Ranking nanobody variants against the endoribonuclease MazF

Target, a putative endoribonuclease MazF from Actinomycetes: MNRGELWTVTGGVYAAKPRPAIIIQDDLFAETDSVVVIPLTTTVTDTPISRVAVPNDETTKITEPSFAMIDKITTVRRSNLGARIGRAPTALLADIERSLMVFLGLAR

Starting binder, a 123-residue nanobody (VHH): EVQLVESGGGLVQAGGSLRLSCAASGFTFSDNDMGWYRQAPGKQRVVVASIFHYGSYMYSNSVKGRFTISRDNAKNTVYLQMNSLKPEDTAVYYCAKLPGGRYDTLRDLFPYWGQGTQVTVSS

Here is the predicted structure of the unmutated complex.
Amino acid sequence: MNRGELWTVTGGVYAAKPRPAIIIQDDLFAETDSVVVIPLTTTVTDTPISRVAVPNDETTKITEPSFAMIDKITTVRRSNLGARIGRAPTALLADIERSLMVFLGLAR
Amino acid sequence: EVQLVESGGGLVQAGGSLRLSCAASGFTFSDNDMGWYRQAPGKQRVVVASIFHYGSYMYSNSVKGRFTISRDNAKNTVYLQMNSLKPEDTAVYYCAKLPGGRYDTLRDLFPYWGQGTQVTVSS
């Protein structure tokens, strides 16, 4: 379970409908019981909350065009990560990191 | 100021082709992700295709194999080649500058939309 990997989130609120998520937690913290993730949605929105597009390609291996929901960054138990789907490209991770810094007020 | 101007929409018979163009200005075009979205009457706006500054692109499954997104960074223009058109492709098509890339203002957290171009596919 490494930074930049896409996993299904199962169990809890997702038990009936698993959702893809990107692991954003640094690999230095691999022994924590929970891991920080950013969930994906297929829903297009024009709200002021940042959405970072995630391509459905050979690297991410998601089936549908999706968006990383920056405002929904959360923790999940590692036991609730089901299957590894794919990996976010380095440039996509950089875009997500910048969006998080702006959203959290860390880019000032 | 970000400006996105779509062109190339129109009326076409099923099985036909159209090429949409979007002229972009007010930002560093090559540093930014661009997309085409569409909205049918009474429905939500949905993704059609996107082209990313890092060389990736995505397509909705409903258009994969029929539509091709491309960009010309020298002309600040993004294109959508639409082949084998179907009546269900009837919608207003919007060019979009996607969030991400270089952030100059807080408004760069938001997508920017053009005014849209109508595509009507008759049976």

Residues are numbered sequentially along each chain, not by an antibody scheme. All structures and binding outcomes here are computed estimates and would need confirming by experiment.

The site on the target combines a helix carrying Ala91, Leu92, Asp95, Arg98 and Val102 with strands and loops that include Pro48, Ala53, Pro55, Asn56, Pro65 and Phe67. The nanobody's CDR2 reaches from target Pro55 and Asn56 to the Ala91 end of the helix, while CDR3 lies near target Pro48, Arg98 and Val102. The framework also takes part, with Tyr37 against target Val44 and Phe67, Val47 against target Pro65, and Asn61 hydrogen-bonded to target Thr63 and Glu64. Each trial mutates the best design so far, called the reference, and is ranked against it.

Trial 1. Y57L/P111T ranks higher than the starting design and becomes the reference. In CDR2, Tyr57 only grazes target Pro55 and Asp57, and the smaller leucine grazes Pro55 alone. Position 111 in CDR3 has no lasting contact with the target as either proline or threonine. The contacts do not explain the gain, and it cannot be assigned to either mutation.

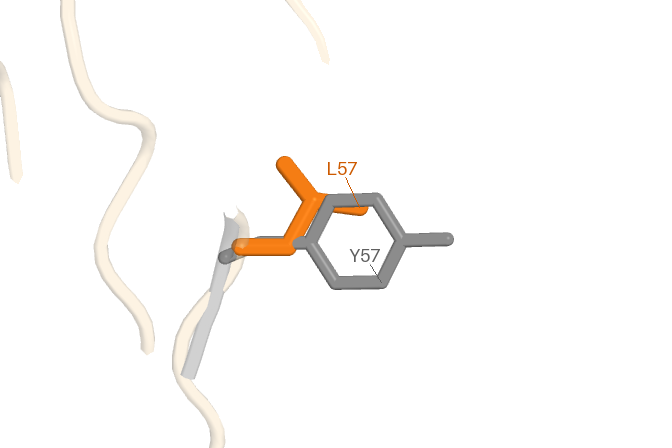
Close-up of Y57L, with the old side chain gray and the new one orange; target residues, blue in these close-ups, are too distant to be drawn here. Throughout, dashed lines are the polar contacts of just the one model drawn; the text counts only contacts that most of the models share.

Trial 2. L109F/F110L ranks far lower, so the reference stands. These CDR3 neighbors occupy separate nonpolar spots, Leu109 on target Val102 and Phe110 on target Pro48. With the two exchanged, the nanobody cannot be placed reliably on the target, leaving no new contacts to read. Its composition is unchanged, which suggests that the position of each shape matters beyond overall hydrophobicity.

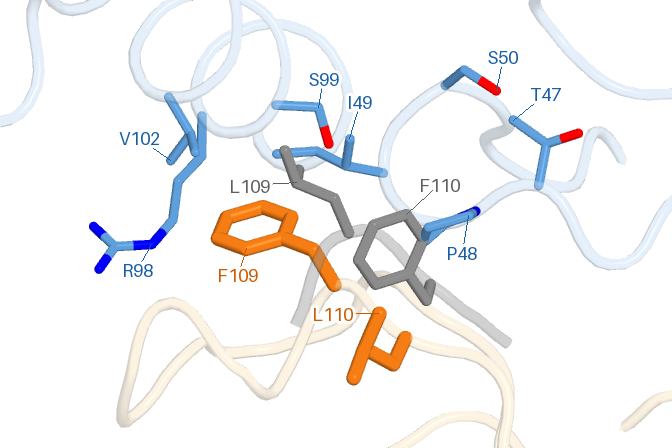
L109F/F110L, with target residues including Pro48, Ile49, Arg98 and Val102.

Trial 3. With H53Y/M58S the design ranks far higher, and both CDR2 mutations are carried forward. Tyr53 keeps the hydrogen bond that histidine makes to target Asp95 and adds packing against that residue. Met58 lies across target Pro55 and Pro65, whereas the short Ser58 stays on Pro55 and hydrogen-bonds to the backbone and side chain of target Asn56. Elsewhere, binder Asn61 engages target Glu64 more fully and binder Leu98 meets target Ala53. A smaller residue at 58 may let this face of the nanobody settle closer, though the trial does not separate the two mutations.

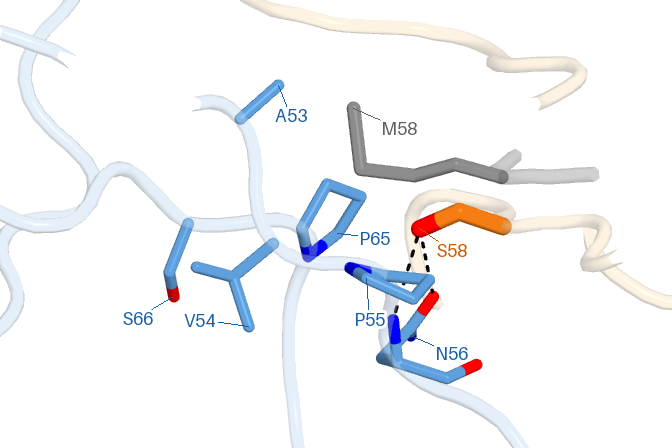
M58S among target residues Ala53, Pro55, Asn56 and Pro65.

Trial 4. S58A leaves the ranking about the same, and the reference keeps its serine. Without the hydroxyl, binder Ala58 loses the hydrogen bonds to target Asn56, but it sits against target Pro55 and Pro65. Those bonds therefore seem dispensable, or replaceable by nonpolar contact. Small size is what the two accepted side chains share.

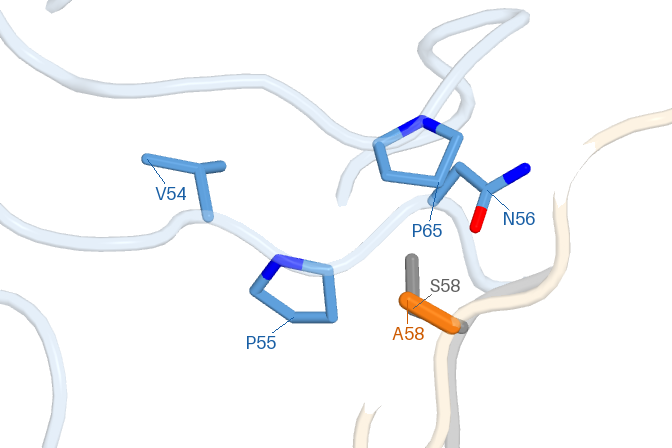
S58A beside target Val54, Pro55, Asn56 and Pro65.

Trial 5. The Y54L variant ranks far lower and is dropped. In the reference, Tyr54 of CDR2 covers a nonpolar patch formed by target Pro89, Ala91 and Leu92. The leucine variant yields no trustworthy model of the complex. Since leucine is also hydrophobic, the likely inference is that this patch needs the reach or the broad, flat face of the ring.

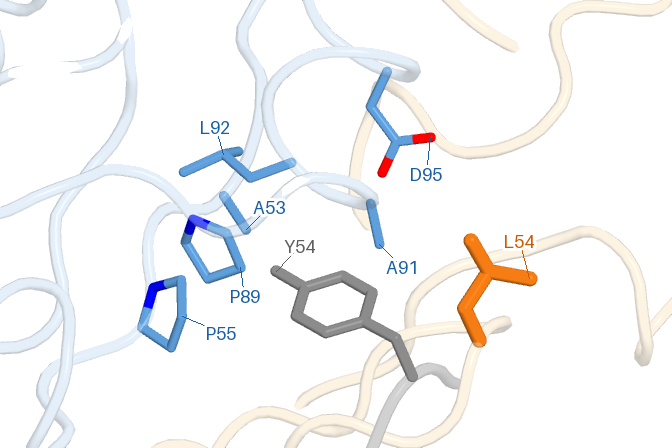
Y54L, with target residues including Pro89, Ala91 and Leu92.

Trial 6. R102K/L109P ranks about level with the reference and is not adopted. In CDR3, position 102 remains positive and peripheral, brushing target Asp95 as arginine and target Arg98 as lysine. Pro109 trades the leucine's contact with target Val102 for target Pro48 and Ile49. Binder Leu98 and Pro99 also lose contacts with the target strand at Arg51 and Ala53. CDR3 appears to have more than one comparable way of lying on this surface.

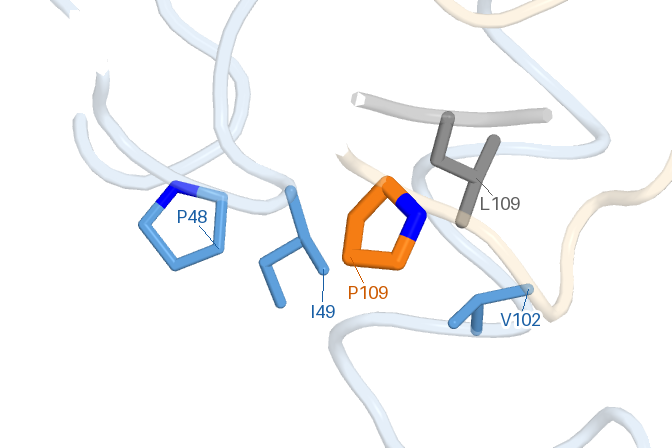
L109P near target Pro48, Ile49 and Val102.

Trial 7. Y53A makes no appreciable difference to the ranking, so Tyr53 stays. Cutting this CDR2 side chain back to a methyl group removes its hydrogen bond and packing with target Asp95, and a few contacts elsewhere go too. In exchange, binder Arg45 forms a salt bridge and Trp113 a hydrogen bond with target Asp46, and binder Tyr103 meets target Ser99. These gains may compensate. Still, tolerance of alanine hints that M58S supplies much of the improvement in trial 3.

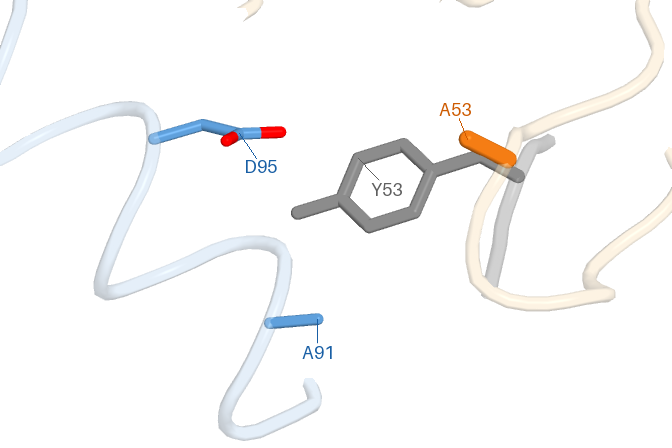
Y53A facing target Ala91 and Asp95.

Trial 8. For P99S/F110N the rank is essentially unchanged, and the reference is kept. Binder Pro99 rests against target Arg51 and Phe67 and shares a backbone hydrogen bond with target Ala53, while serine only skims Arg51. Asn110 likewise turns the phenylalanine's packing with target Pro48 into a glancing contact. New hydrogen bonds link binder Tyr53, Arg107 and Leu109 to target Arg98, Ala107 and Ser50, respectively, and may offset these CDR3 losses.

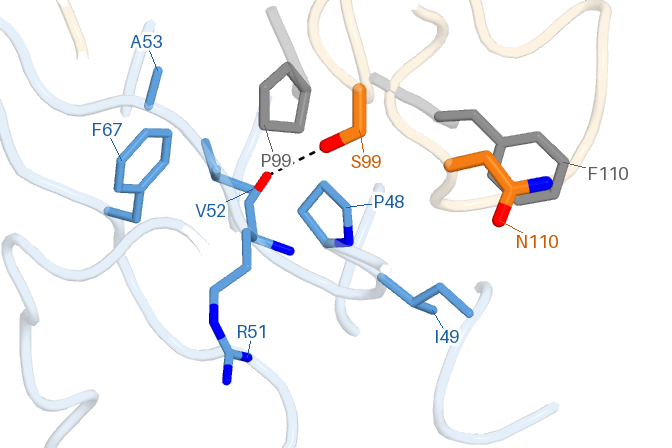
P99S/F110N, with target residues including Pro48, Arg51, Ala53 and Phe67.

Trial 9. S56D/L109G ranks far lower and is discarded. Ser56 in CDR2 touches target Pro55 and hydrogen-bonds to target Asp57, and aspartate puts a negative charge next to that same carboxylate. In CDR3, Gly109 gives up target Val102 and makes only faint contact with target Ile49, Ser50 and Arg51. Binder Tyr53 also loses its packing with target Asp95. Charge repulsion and a more flexible CDR3 are both plausible causes, and the pair cannot distinguish them.

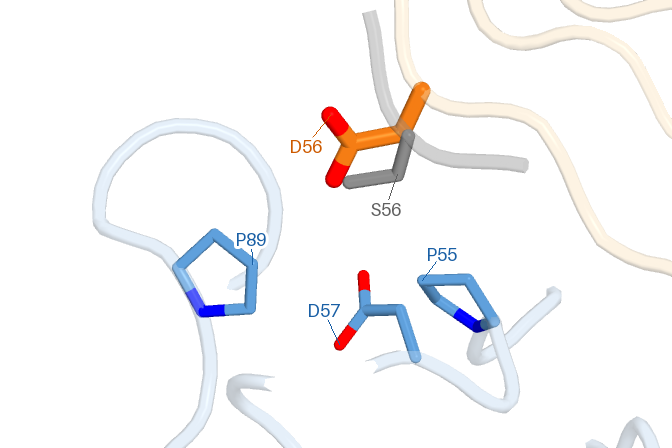
S56D next to target Pro55, Asp57 and Pro89.

Trial 10. Y53I/Y103K ranks lower, and both tyrosines remain in the reference. Tyr53 in CDR2 engages target Asp95, while Tyr103 in CDR3 leans on target Arg98 and hydrogen-bonds to the backbone of target Ser99. Neither replacement holds a persistent contact, and binder Leu98 and Pro99 lose contacts as well. Lysine may be unwelcome near the positive Arg98, but branched isoleucine could carry a cost that alanine at 53 does not.

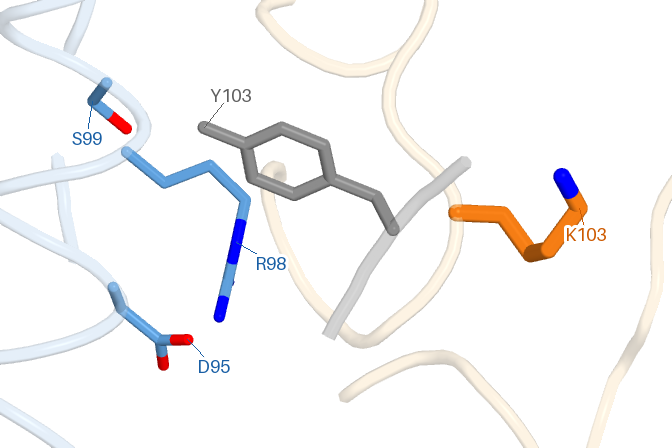
Y103K alongside target Asp95, Arg98 and Ser99.

Trial 11. The Y59R/F110D pair ranks lower and is set aside. Position 59 in CDR2 bonds to target Asn56 through its backbone, and arginine preserves that bond. Asp110 in CDR3 loses the contact with target Pro48, and contacts gained elsewhere, such as binder Ser60 with target Glu64, do not rescue the design. Because asparagine is tolerated at 110 in trial 8, loss of the ring alone is an unlikely explanation. Either new charge could be responsible.

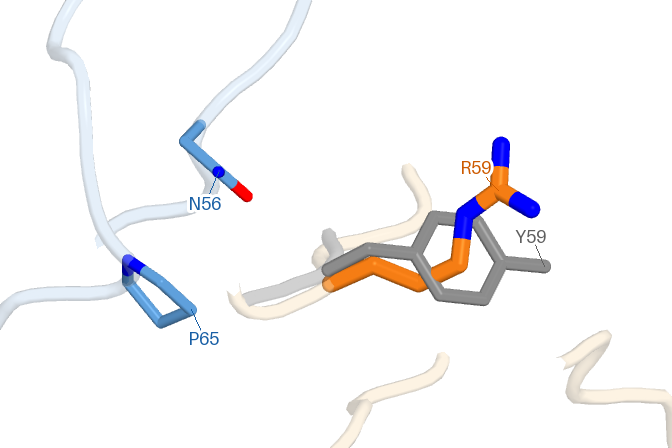
Y59R with target Asn56 and Pro65.

Trial 12. Y53F ranks lower than the reference, which stays in place. Removing the hydroxyl ends the hydrogen bond to target Asp95, and the ring lies against target Ala91 instead. Binder Leu98 and Pro99 again lose contacts with the target strand. Alanine at 53 also lacks the hydrogen bond yet holds its rank, so that loss cannot be the whole reason. Perhaps a bulky side chain beside Asp95 is acceptable only when it offers the carboxylate a polar partner, a reading that also fits isoleucine in trial 10.

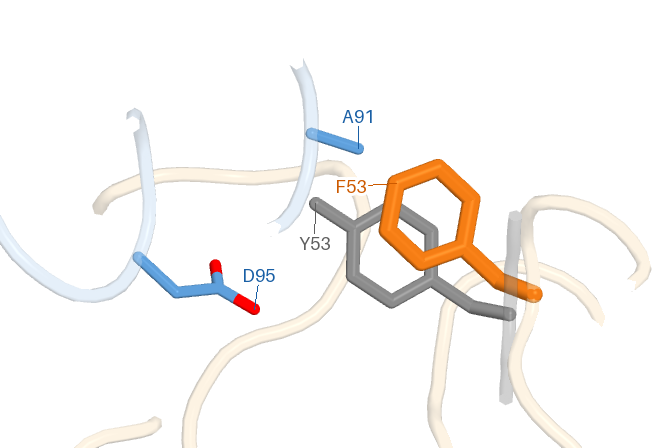
Y53F beside target Ala91 and Asp95.

Trial 13. With S58F/G101N the design ranks far lower, and neither mutation is kept. In the reference, Ser58 of CDR2 nestles against target Pro55 and Asn56, and Gly101 of CDR3 just reaches target Asp95. The variant has no dependable predicted placement. Crowding by phenylalanine would fit the apparent preference for small residues at 58, although replacing glycine could also restrict the shape of CDR3.

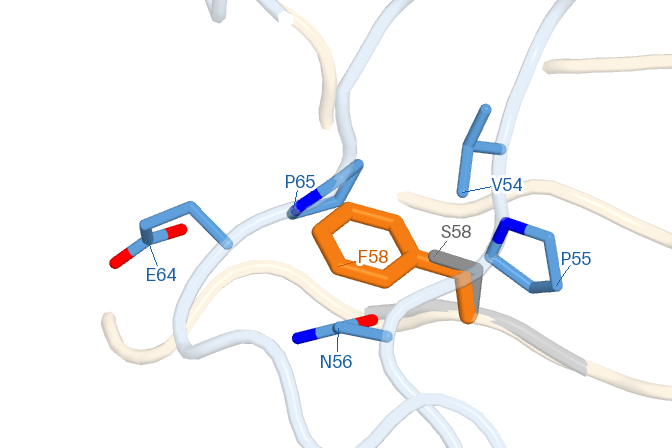
S58F, with the variant laid onto the earlier design's pose, near target Pro55, Asn56, Glu64 and Pro65.

Trial 14. D33T ranks higher and gives the new reference. Asp33 in CDR1 holds a negative charge close to target Asp95, whereas neutral threonine makes no sustained contact with the target. The gain most likely comes from relieving repulsion, which can improve predicted binding without adding a contact. Binder Leu98 and Pro99 lose the same contacts with target Arg51 and Ala53 as in trial 12, so those losses are a poor explanation for the earlier declines.

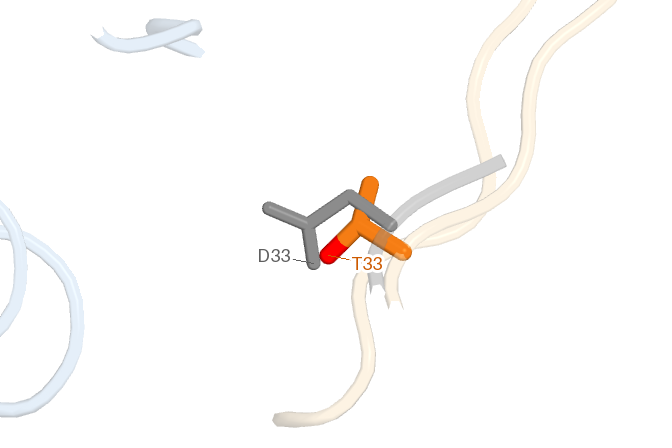
D33T, with no target residue near enough to be drawn.

Trial 15. L106N ranks on a par with the new reference and is not carried forward. Leu106 in CDR3 touches target Val102, while the polar asparagine finds no stable partner. Binder Leu109 also stops packing against target Ile49. These hydrophobic contacts seem to add little to predicted binding.

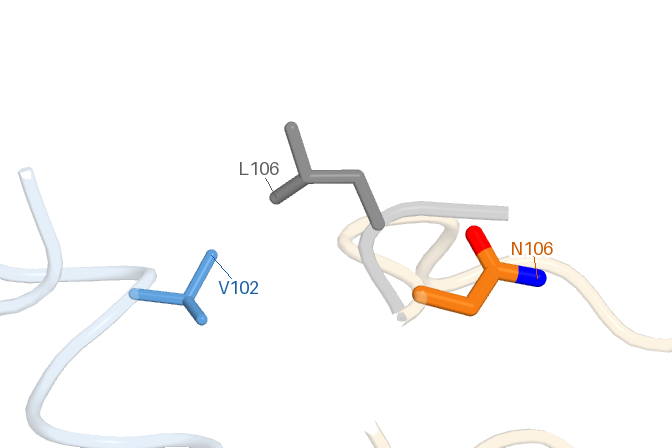
L106N near target Val102.

Trial 16. After Y59V the rank holds about steady, and the reference retains Tyr59. The backbone hydrogen bond from this CDR2 position to target Asn56 survives, and binder Ser60 gains a bond to target Glu64. A main-chain interaction can outlast a large change of side chain, which probably explains why the ring is not needed here.

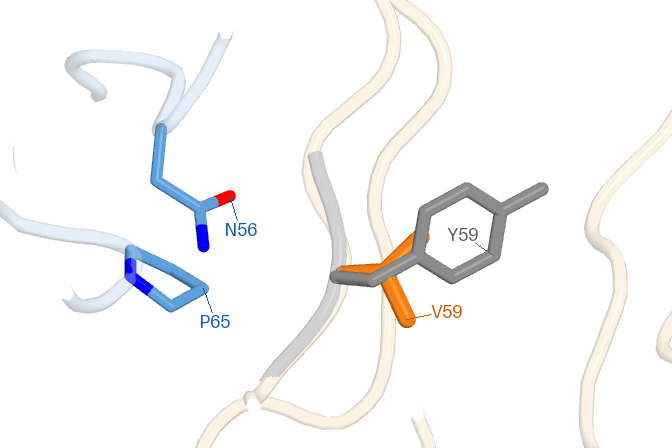
Y59V next to target Asn56 and Pro65.

Trial 17. Y54T ranks lower and is not retained. Where the tyrosine spans target Pro89, Ala91 and Leu92, the short threonine scarcely reaches Ala91. Its CDR2 neighbors are affected too: Tyr53 leaves target Ala91, and Ser56 loses both target Pro55 and its hydrogen bond to target Asp57. The ring at 54 appears to help seat the surrounding loop.

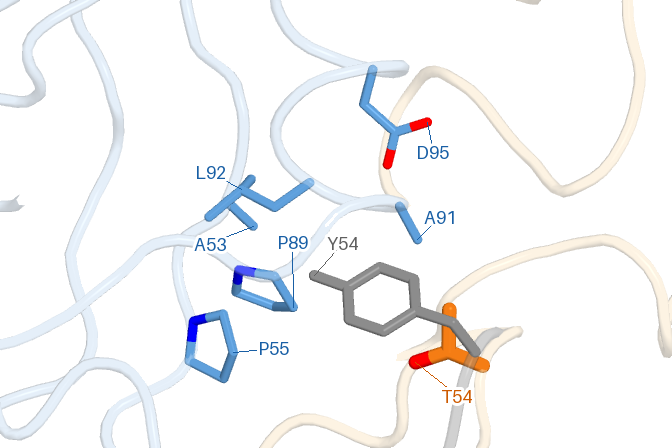
Y54T, with target residues including Pro55, Pro89, Ala91 and Leu92.

Trial 18. Y54N/P99A ranks far lower, leaving the reference unchanged. The small polar amide replaces the CDR2 ring that covers target Pro89, Ala91 and Leu92, and no reliable complex is predicted. Pro99 in CDR3 has only marginal contact with target Arg51 in this reference, and its replacement is tolerated in trial 8. Y54N is thus the likelier cause, in line with the leucine and threonine variants, though it is not tested alone.

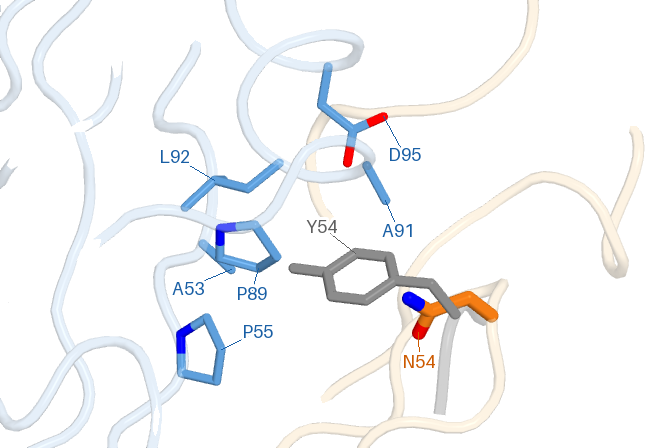
Y54N opposite target Pro89, Ala91, Leu92 and Asp95.

The best design overall is the reference set in trial 14. It carries D33T/H53Y/Y57L/M58S/P111T, ranks far higher than the start, and has a confidently predicted interface.

Final sequence: EVQLVESGGGLVQAGGSLRLSCAASGFTFSDNTMGWYRQAPGKQRVVVASIFYYGSLSYSNSVKGRFTISRDNAKNTVYLQMNSLKPEDTAVYYCAKLPGGRYDTLRDLFTYWGQGTQVTVSS

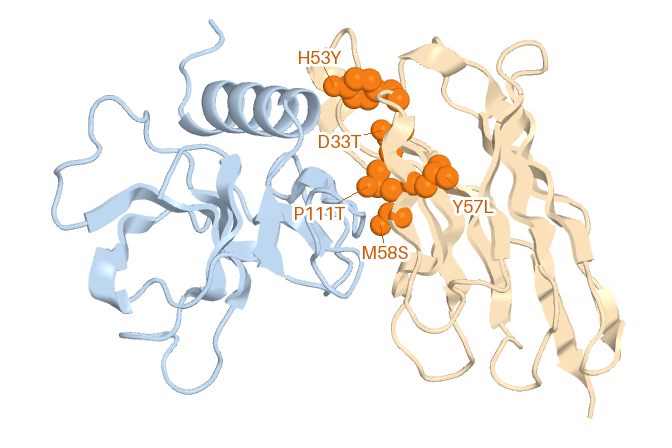
The whole final complex, with the target pale blue, the binder pale orange and the side chains that differ from the start as orange spheres.

For this target, the predictions favor an interface carried by the binder's CDR2 and adjoining framework. The clearest preference is for Tyr54 over target Pro89, Ala91 and Leu92. Position 58 appears best with a small residue, serine or alanine, against target Pro55, and position 53 accepts a hydrogen-bonding tyrosine or a small alanine near target Asp95. Binder Phe52 and framework Tyr37, Val47 and Trp113 supply nonpolar contact, and Asn61 supplies hydrogen bonds, although no trial varies them. Position 59 contributes through its backbone and accepts valine.

The predictions also favor a neutral residue at binder position 33, near target Asp95, and probably at 56, beside target Asp57. They argue against smaller, nonaromatic residues at 54 and phenylalanine at 53, and less directly against bulk at 58. CDR3 tolerates several substitutions as it lies across target Pro48, Ile49, Arg98 and Val102, but exchanging Leu109 and Phe110 is strongly disfavored. Asn101, Lys103, Gly109 and Asp110 in the binder deserve caution, with the reservation that each appears only as part of a lower-ranking pair.